# A minibinder against a Nocardia abscessus helix-turn-helix regulator

The target was a helix-turn-helix transcriptional regulator from Nocardia abscessus, possibly a single domain of it.

Target sequence: MRLALTVLAELDPGGCASTAERVRLLLQRCLGTTPPEIAVISRLLTMHPRTLQRRLAAEGTSFATILDEVRRRQAHRYLTTTEMPMSQIAHLVGLADQSILTRYARRWWNATPREIRRGVPFA

Starting binder, 68 residues: SKEEIEKLQKKFIKGPEQSEEEFNETYDKLKNEKFSKEKRKRYINQAKIIAEKFLDNLIILIELIASQ

In silico complex, binder last:
Amino acid sequence: MRLALTVLAELDPGGCASTAERVRLLLQRCLGTTPPEIAVISRLLTMHPRTLQRRLAAEGTSFATILDEVRRRQAHRYLTTTEMPMSQIAHLVGLADQSILTRYARRWWNATPREIRRGVPFA
Amino acid sequence: SKEEIEKLQKKFIKGPEQSEEEFNETYDKLKNEKFSKEKRKRYINQAKIIAEKFLDNLIILIELIASQ
Repeated sequence: MRLALTVLAELDPGGCASTAERVRLLLQRCLGTTPPEIAVISRLLTMHPRTLQRRLAAEGTSFATILDEVRRRQAHRYLTTTEMPMSQIAHLVGLADQSILTRYARRWWNATPREIRRGVPFA
Repeated sequence: SKEEIEKLQKKFIKGPEQSEEEFNETYDKLKNEKFSKEKRKRYINQAKIIAEKFLDNLIILIELIASQ
């Protein structure tokens, strides 16, 4: 609870954030450090997982959708702004190894991680 | 309890030890190798990200333990 309140207060001081935005902000902090599971995030929000799922669905999204989006954005940041090896990036976005990261990169960008790092624009 | 803390640490990603190793490797490169200005900037950013994630891991683990 306190971490969730601290994070939300720093990033949304008015307390107007949607449930989806709260999940996004917490996942940005948690990814690569804790299992990116709905049970963990709902515990931080002091909310039952089924309630969290229902609220996200009412907002037109899902936990899986938000997690995929956070992974994509963080992977892109690490690829383009650091010298991290691919295995380290995979770990930091909660993926088991670089072959899985490559599969995600092909889905996200129709490109390999190495191609993204090289600065090849997609679309 | 310390046993509960260790149990929760094992349940979560073993990031603190790995993050420390990755930070030290990056720091050693910055100390021992010469890079272009742009590549040096990328290694500095890399070290910052690793340190931030290390801290995030500790804070989140403590909060989850405290919420029990």

The site included the target's loops at Leu31–Pro35 and Thr82–Met84, with neighbouring helices. The binder's second helix made most of the initial contacts. All structures were modelled, and every effect on binding was computed from the predicted interface rather than measured. Each mutant was compared with its parent, the best design at that point.

## The two target loops and their flanks

K10G/K53R/I59Q lowered predicted affinity. Binder Lys53 had hydrogen-bonded to the target backbone at Gln28 and Leu31. Arginine kept those bonds, added one to the Arg29 backbone, and lay against target Leu92 instead of Thr33. Binder position 59 still touched target Leu3, and position 10 had no lasting contact. Glycine may have weakened the first helix, but its effect was not isolated.

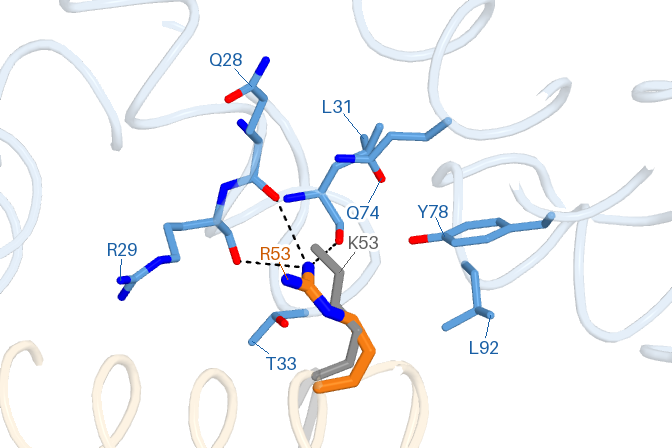
K53R near target Gln28, Arg29, Leu31 and Leu92, with the old side chain gray, the new one orange and target residues blue. These views use one predicted model apiece and draw its polar contacts as dashes; the text goes by what most predictions agree on, which may be fewer bonds.

With K11F/I50F, predicted affinity was far lower. Binder Phe50 settled against target Met84 and Gln88, which isoleucine had only grazed, while Phe11 lost lysine's faint contact with target Pro35. Binder Ser67 also lost its hydrogen bond to target Arg43. These modest shifts did not explain so large a drop.

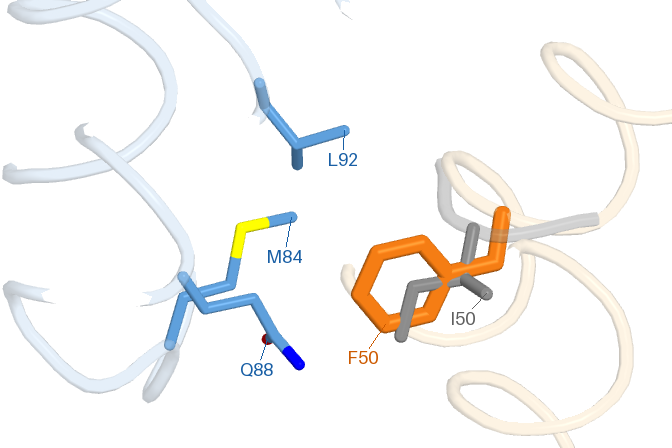
I50F beside target Met84, Gln88 and Leu92.

N45T/Q46M/E63D gave much lower predicted affinity, and the binder could not be placed reliably. In the parent, Asn45 hydrogen-bonded to target Thr81, Gln46 to the backbone of target Glu83 and Met84, and Glu63 rested on target Leu3. Methionine cannot reproduce an amide's hydrogen bonds, a plausible part of the loss.

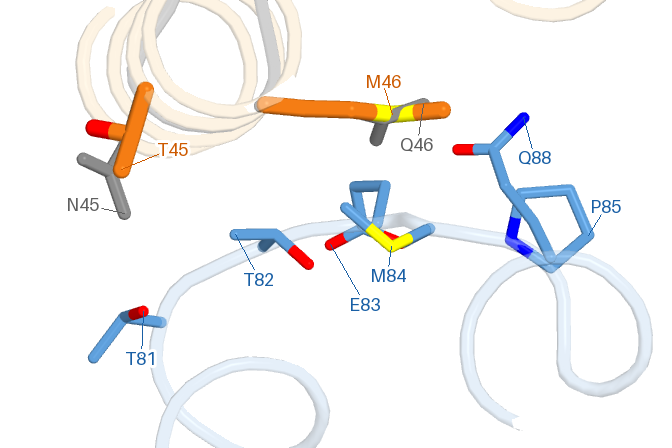
Q46M and N45T along target Thr81, Thr82, Glu83 and Met84.

I13V/Q46Y also sent predicted affinity far lower, leaving no dependable binding arrangement. Binder Ile13 had no regular target partner, so suspicion fell on position 46, where a bulky ring probably could not match glutamine's fit against the loop backbone.

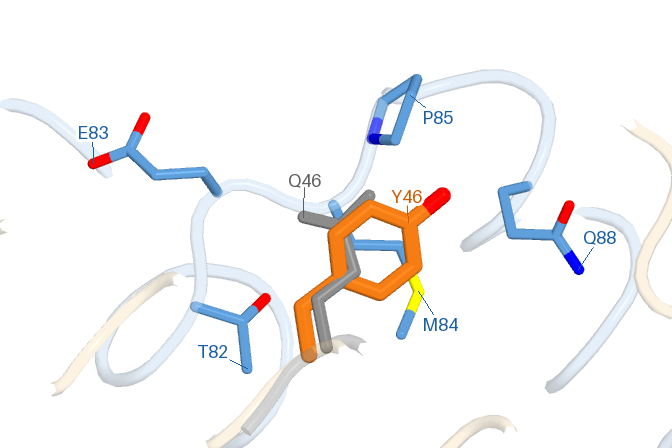
Q46Y with target Thr82, Glu83 and Met84.

For R42D/I60Y, predicted affinity fell steeply and the docking became uncertain. Binder Arg42 had formed a salt bridge with target Glu83 and bonded to the backbone of Thr80 and Thr82. Aspartate would be shorter and would face a like charge. Tyrosine might also have crowded target Arg29 and Cys30, where binder Ile60 had sat.

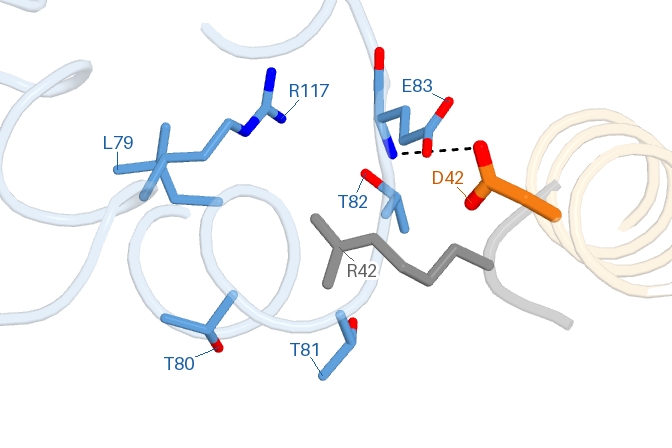
R42D near target Thr80, Thr82, Glu83 and Arg117.

E52G/K53F/L64N had far lower predicted affinity, with no trustworthy model of the complex. Phenylalanine could not donate binder Lys53's hydrogen bonds, and asparagine replaced a leucine lying against target Arg43 and Leu44. Binder Glu52 had only brushed target Arg77, but glycine there could have loosened the second helix.

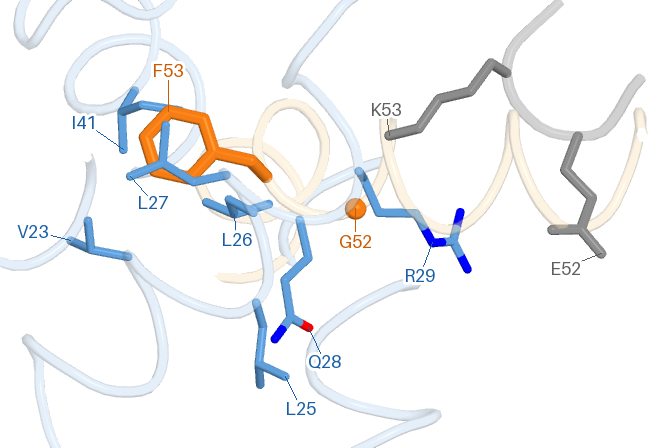
K53F and E52G laid onto the parent's pose, with target Leu27, Gln28 and Arg29.

## The target's N-terminal helix and the central contacts

N57M/E63D lowered predicted affinity sharply. Binder Met57 stayed against target Thr33, and Asp63 kept contact with target Leu3 while adding a bond to its backbone and touching Arg2. Binder Phe12, however, came away from target Thr34. That loss may have mattered, though the contacts offered no clear cause.

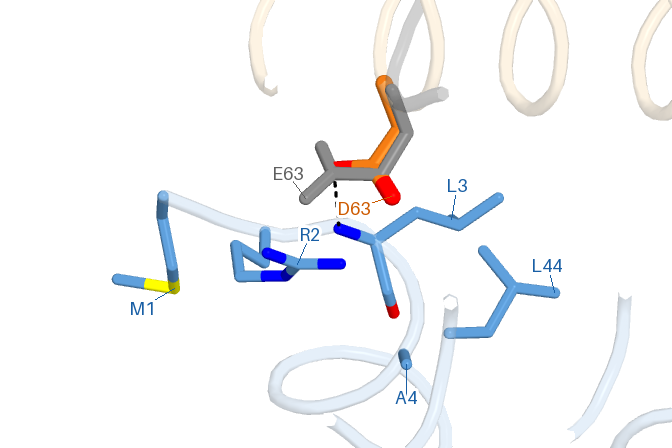
E63D beside target Arg2 and Leu3.

I50F/E63A raised predicted affinity and replaced the starting design as parent. Binder Phe50 again reached target Met84 and Gln88, while Ala63 left target Leu3 and only skimmed target Leu8 and Leu44. Binder Glu52 gained a salt bridge to target Arg77. Since I50F had fared badly alongside K11F, the ring's contact alone could not account for the gain; removing an acid from a hydrophobic patch may have helped.

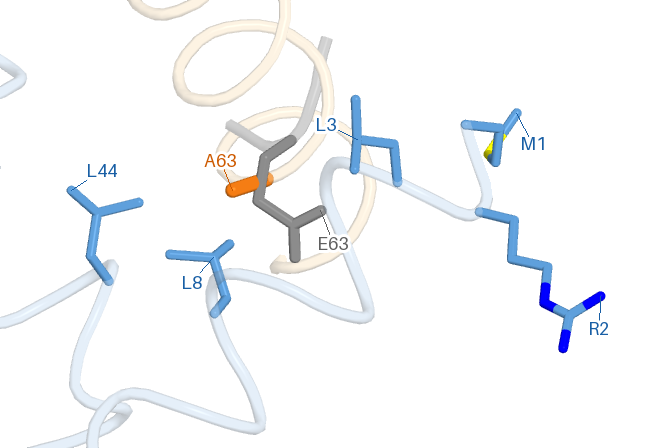
E63A among target Leu3, Leu8 and Leu44.

With K11F/Y27I/K53R, predicted affinity was higher, and all three mutations were carried forward. This time binder Phe11 lay across target Thr33, Thr34 and Pro35, a surface suited to a flat ring. Binder Arg53 kept lysine's contacts with target Leu31 and Leu92, trading backbone bonds at Gln28 and Arg29 for a bond to Thr33. Binder position 27 stayed off the interface. K11F and K53R had both appeared in poorer mutants, suggesting that context mattered.

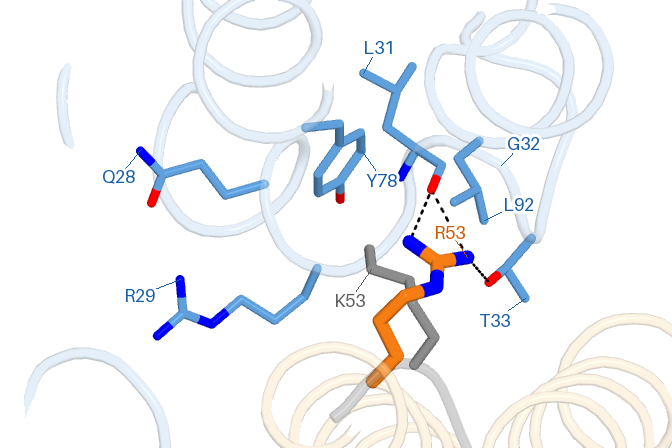
K53R with target Leu31, Thr33 and Leu92.

P16I/I59Q moved predicted affinity higher and became the parent. Binder Ile59 had by then no stable target contact, whereas glutamine's amide hydrogen-bonded to target Glu10. That bond was a possible contributor, but so was replacing proline in the binder's first helix, although position 16 had no consistent target contact before or after.

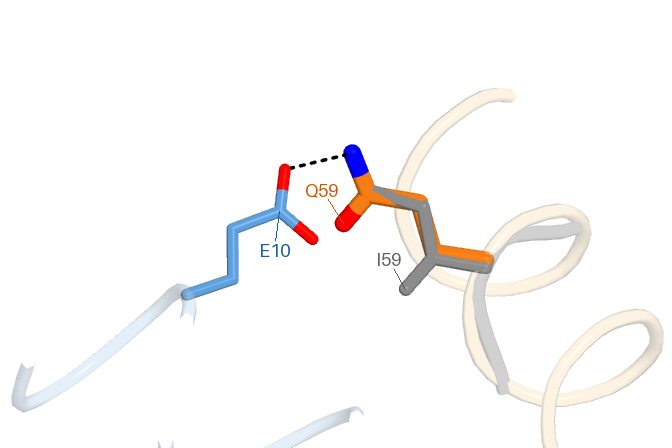
I59Q and target Glu10.

The double reversion R53K/Q59I left predicted affinity about the same, and the parent was retained. Binder Lys53 held target Leu92 and the Leu31 backbone, but the hydrogen bonds from positions 53 and 59 to target Thr33 and Glu10 disappeared. Neither seemed essential, which pointed indirectly to P16I in the previous gain.

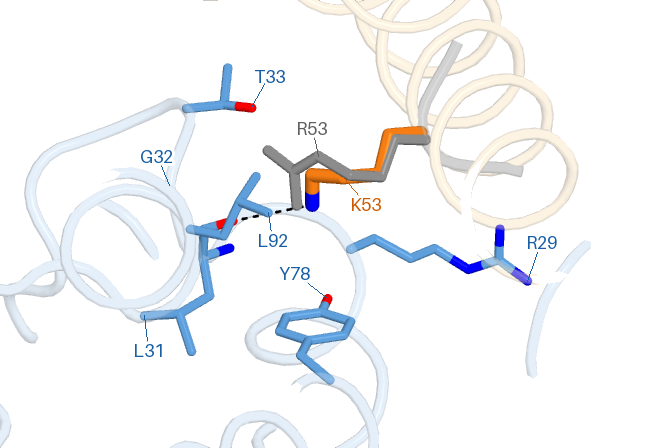
R53K near target Leu31, Thr33 and Leu92.

G15N/N45H/R53M came out lower in predicted affinity. Binder Asn15 gained a hydrogen bond to target Thr33, but His45 lost the bond to the target's Thr81 backbone. Binder Met53 lay against target Tyr78 and Leu92 without any of arginine's hydrogen bonds. The lost backbone bonds probably outweighed the additions.

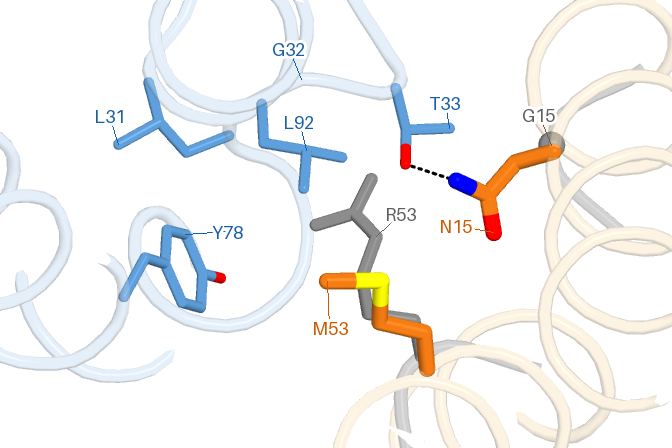
R53M and G15N with target Leu31, Thr33, Tyr78 and Leu92.

I49E/R53W cut predicted affinity greatly. Binder Ile49 had nestled among target Arg77, Tyr78 and Met84; glutamate paired with Arg77 but lost Met84, placing a charge in largely nonpolar surroundings. Binder Trp53 bonded to the target backbone at Leu92 instead of Leu31, and several first-helix contacts shifted. Either mutation could have disturbed the fit.

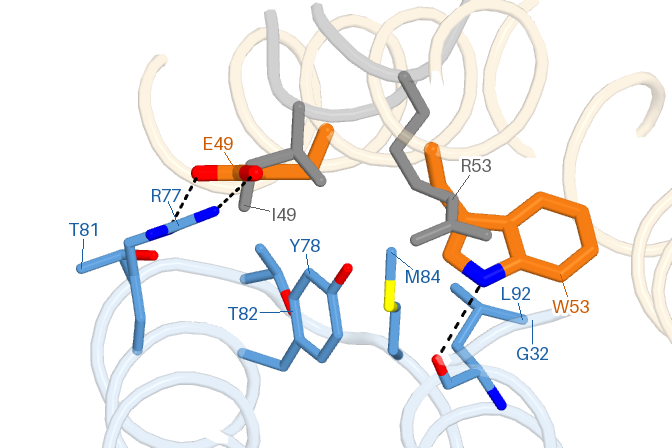
I49E and R53W among target Gly32, Arg77, Tyr78, Met84 and Leu92.

## The rim and the loop contacts

E22Q/S67A made little difference to predicted affinity and was not kept. Binder position 22 lost its hydrogen bond to target Gln88, while Ala67 rested on target Leu3 where serine had just reached Arg2. Both effects may have been small, or they may have cancelled.

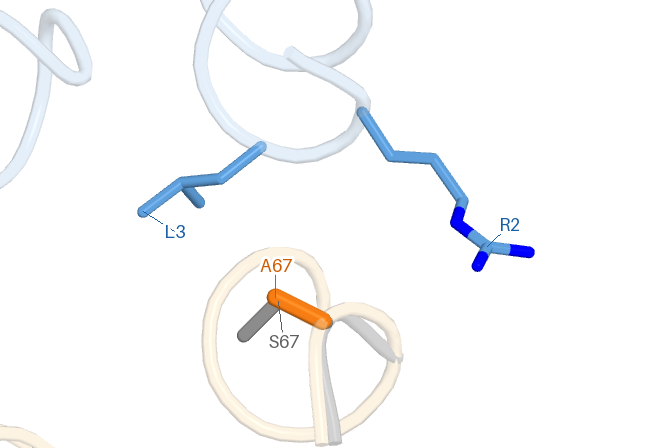
S67A beside target Arg2 and Leu3.

After E52I/Q59A, predicted affinity was essentially unchanged, so the parent stayed. The binder gave up both its salt bridge to target Arg77 and its hydrogen bond to target Glu10. Such polar pairs often add little when water competes for them, as may have happened here.

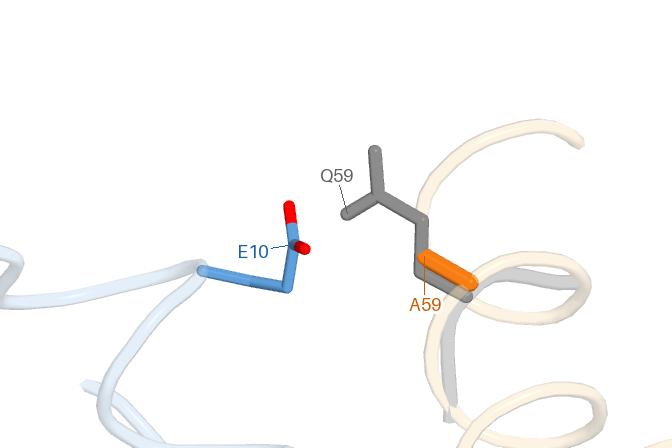
Q59A and target Glu10.

L8W/F12Q/A63I yielded lower predicted affinity. Binder Trp8 met target Val40 and Arg43 as leucine had, but Gln12 lost most of phenylalanine's contact with target Cys30, Thr33 and Thr34. Binder Ala63 sat against target Leu3 in this parent, and isoleucine did not. Poorer nonpolar packing at either spot was a likely cause.

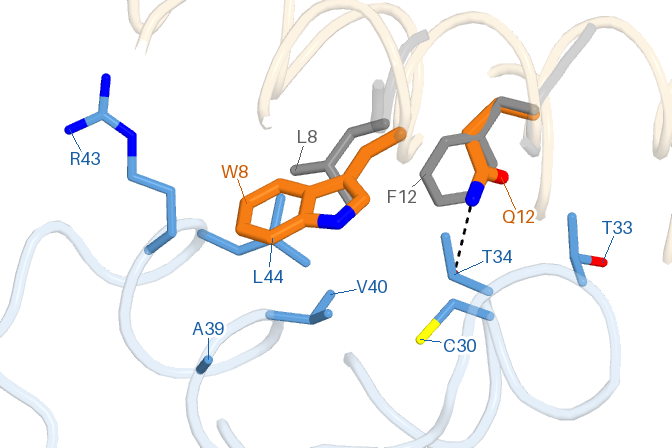
L8W and F12Q with target Cys30, Thr33, Thr34, Val40 and Arg43.

E4R/I5V/S67A roughly matched the parent's predicted affinity and was not adopted. Binder Arg4 lost glutamate's salt bridge to target Arg43, and the shorter Val5 scarcely reached that residue. Binder Ala67 again met target Leu3. The tip of the first helix appeared tolerant, unless alanine was compensating.

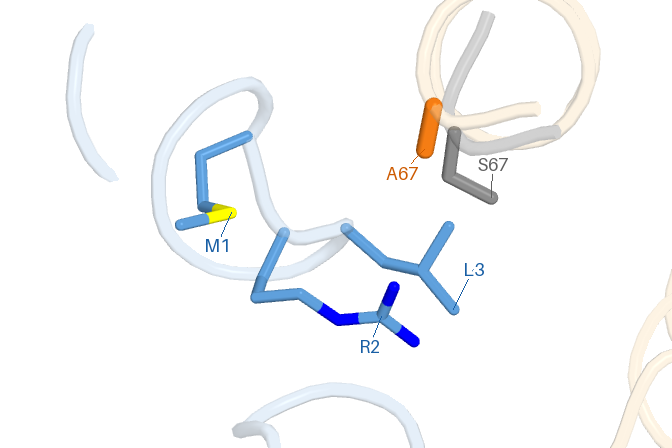
S67A near target Met1, Arg2 and Leu3.

R42F/Q46D/R53Q drove predicted affinity far lower, and no convincing bound position emerged. All three original binder side chains had donated hydrogen bonds to the target's loop backbones. Phenylalanine and aspartate cannot do so, and glutamine has less reach than arginine. Binder Asp46 may also have been repelled by target Glu83.

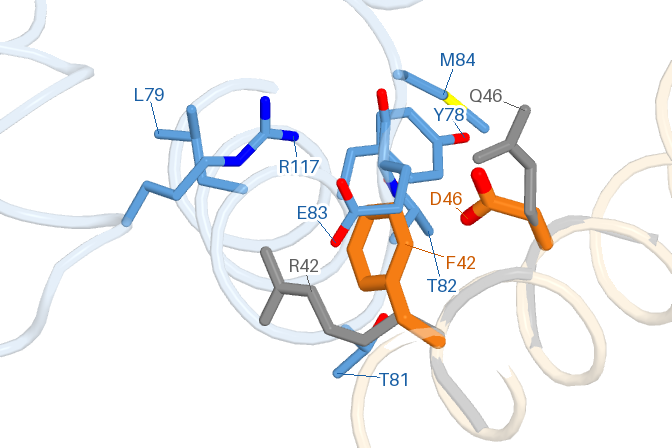
R42F and Q46D laid onto the parent's pose, with target Thr81, Thr82, Glu83 and Met84.

F11H/Q59H held predicted affinity about level, leaving the parent in place. Binder His11 preserved the ring contact with target Thr34 and Pro35 and added a bond to the Thr33 backbone. Binder His59 bonded to target Glu10 as glutamine had. Histidine seemed an adequate substitute in both roles.

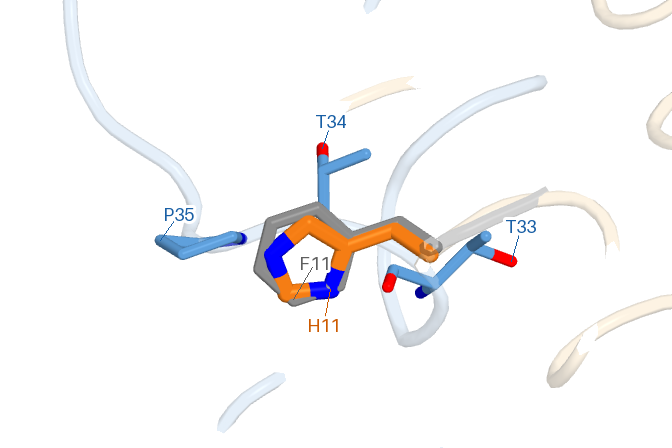
F11H beside target Thr33, Thr34 and Pro35.

## The whole interface

The best design carried K11F/P16I/Y27I/I50F/K53R/I59Q/E63A. Its predicted affinity was far higher than the starting design's, and its interface was modelled with confidence.

Final binder: SKEEIEKLQKFFIKGIEQSEEEFNETIDKLKNEKFSKEKRKRYINQAKIFAERFLDNLQILIALIASQ

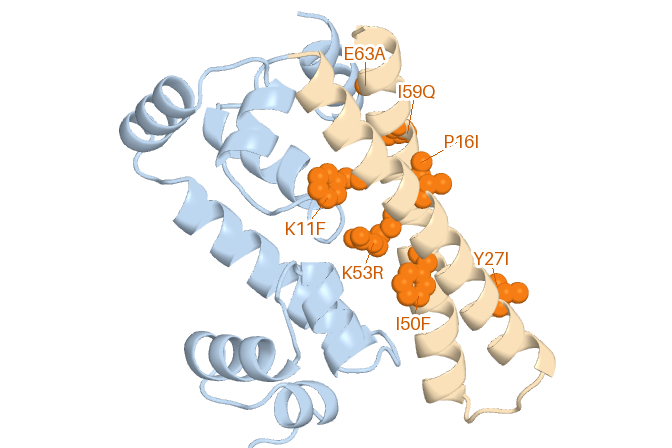
The final complex, with the target pale blue, the binder pale orange and side chains that differ from the start as orange spheres.

The predictions favored hydrogen-bond donors facing the target's backbone: binder Arg42, Asn45 and Gln46 along target Leu79–Met84, and arginine or lysine at binder position 53 for target Leu31. Around these they favored nonpolar packing, with binder Ile49 and Phe50 on target Met84, Phe12 and a ring at position 11 on the target's Thr33–Pro35 stretch, and alanine at position 63 by target Leu3. Binder Ile16 and Ile27 accompanied gains without steadily touching the target. Polar contacts from binder positions 4, 22, 52 and 59 appeared dispensable.

Predicted affinity was lower in mutants that removed the backbone-binding donors, placed acids at binder positions 42, 46 or 49, put aspartate at 63 or hydrophobic residues at 53, or introduced glycine into a helix. Because mutations always came in groups, each of these preferences was an inference.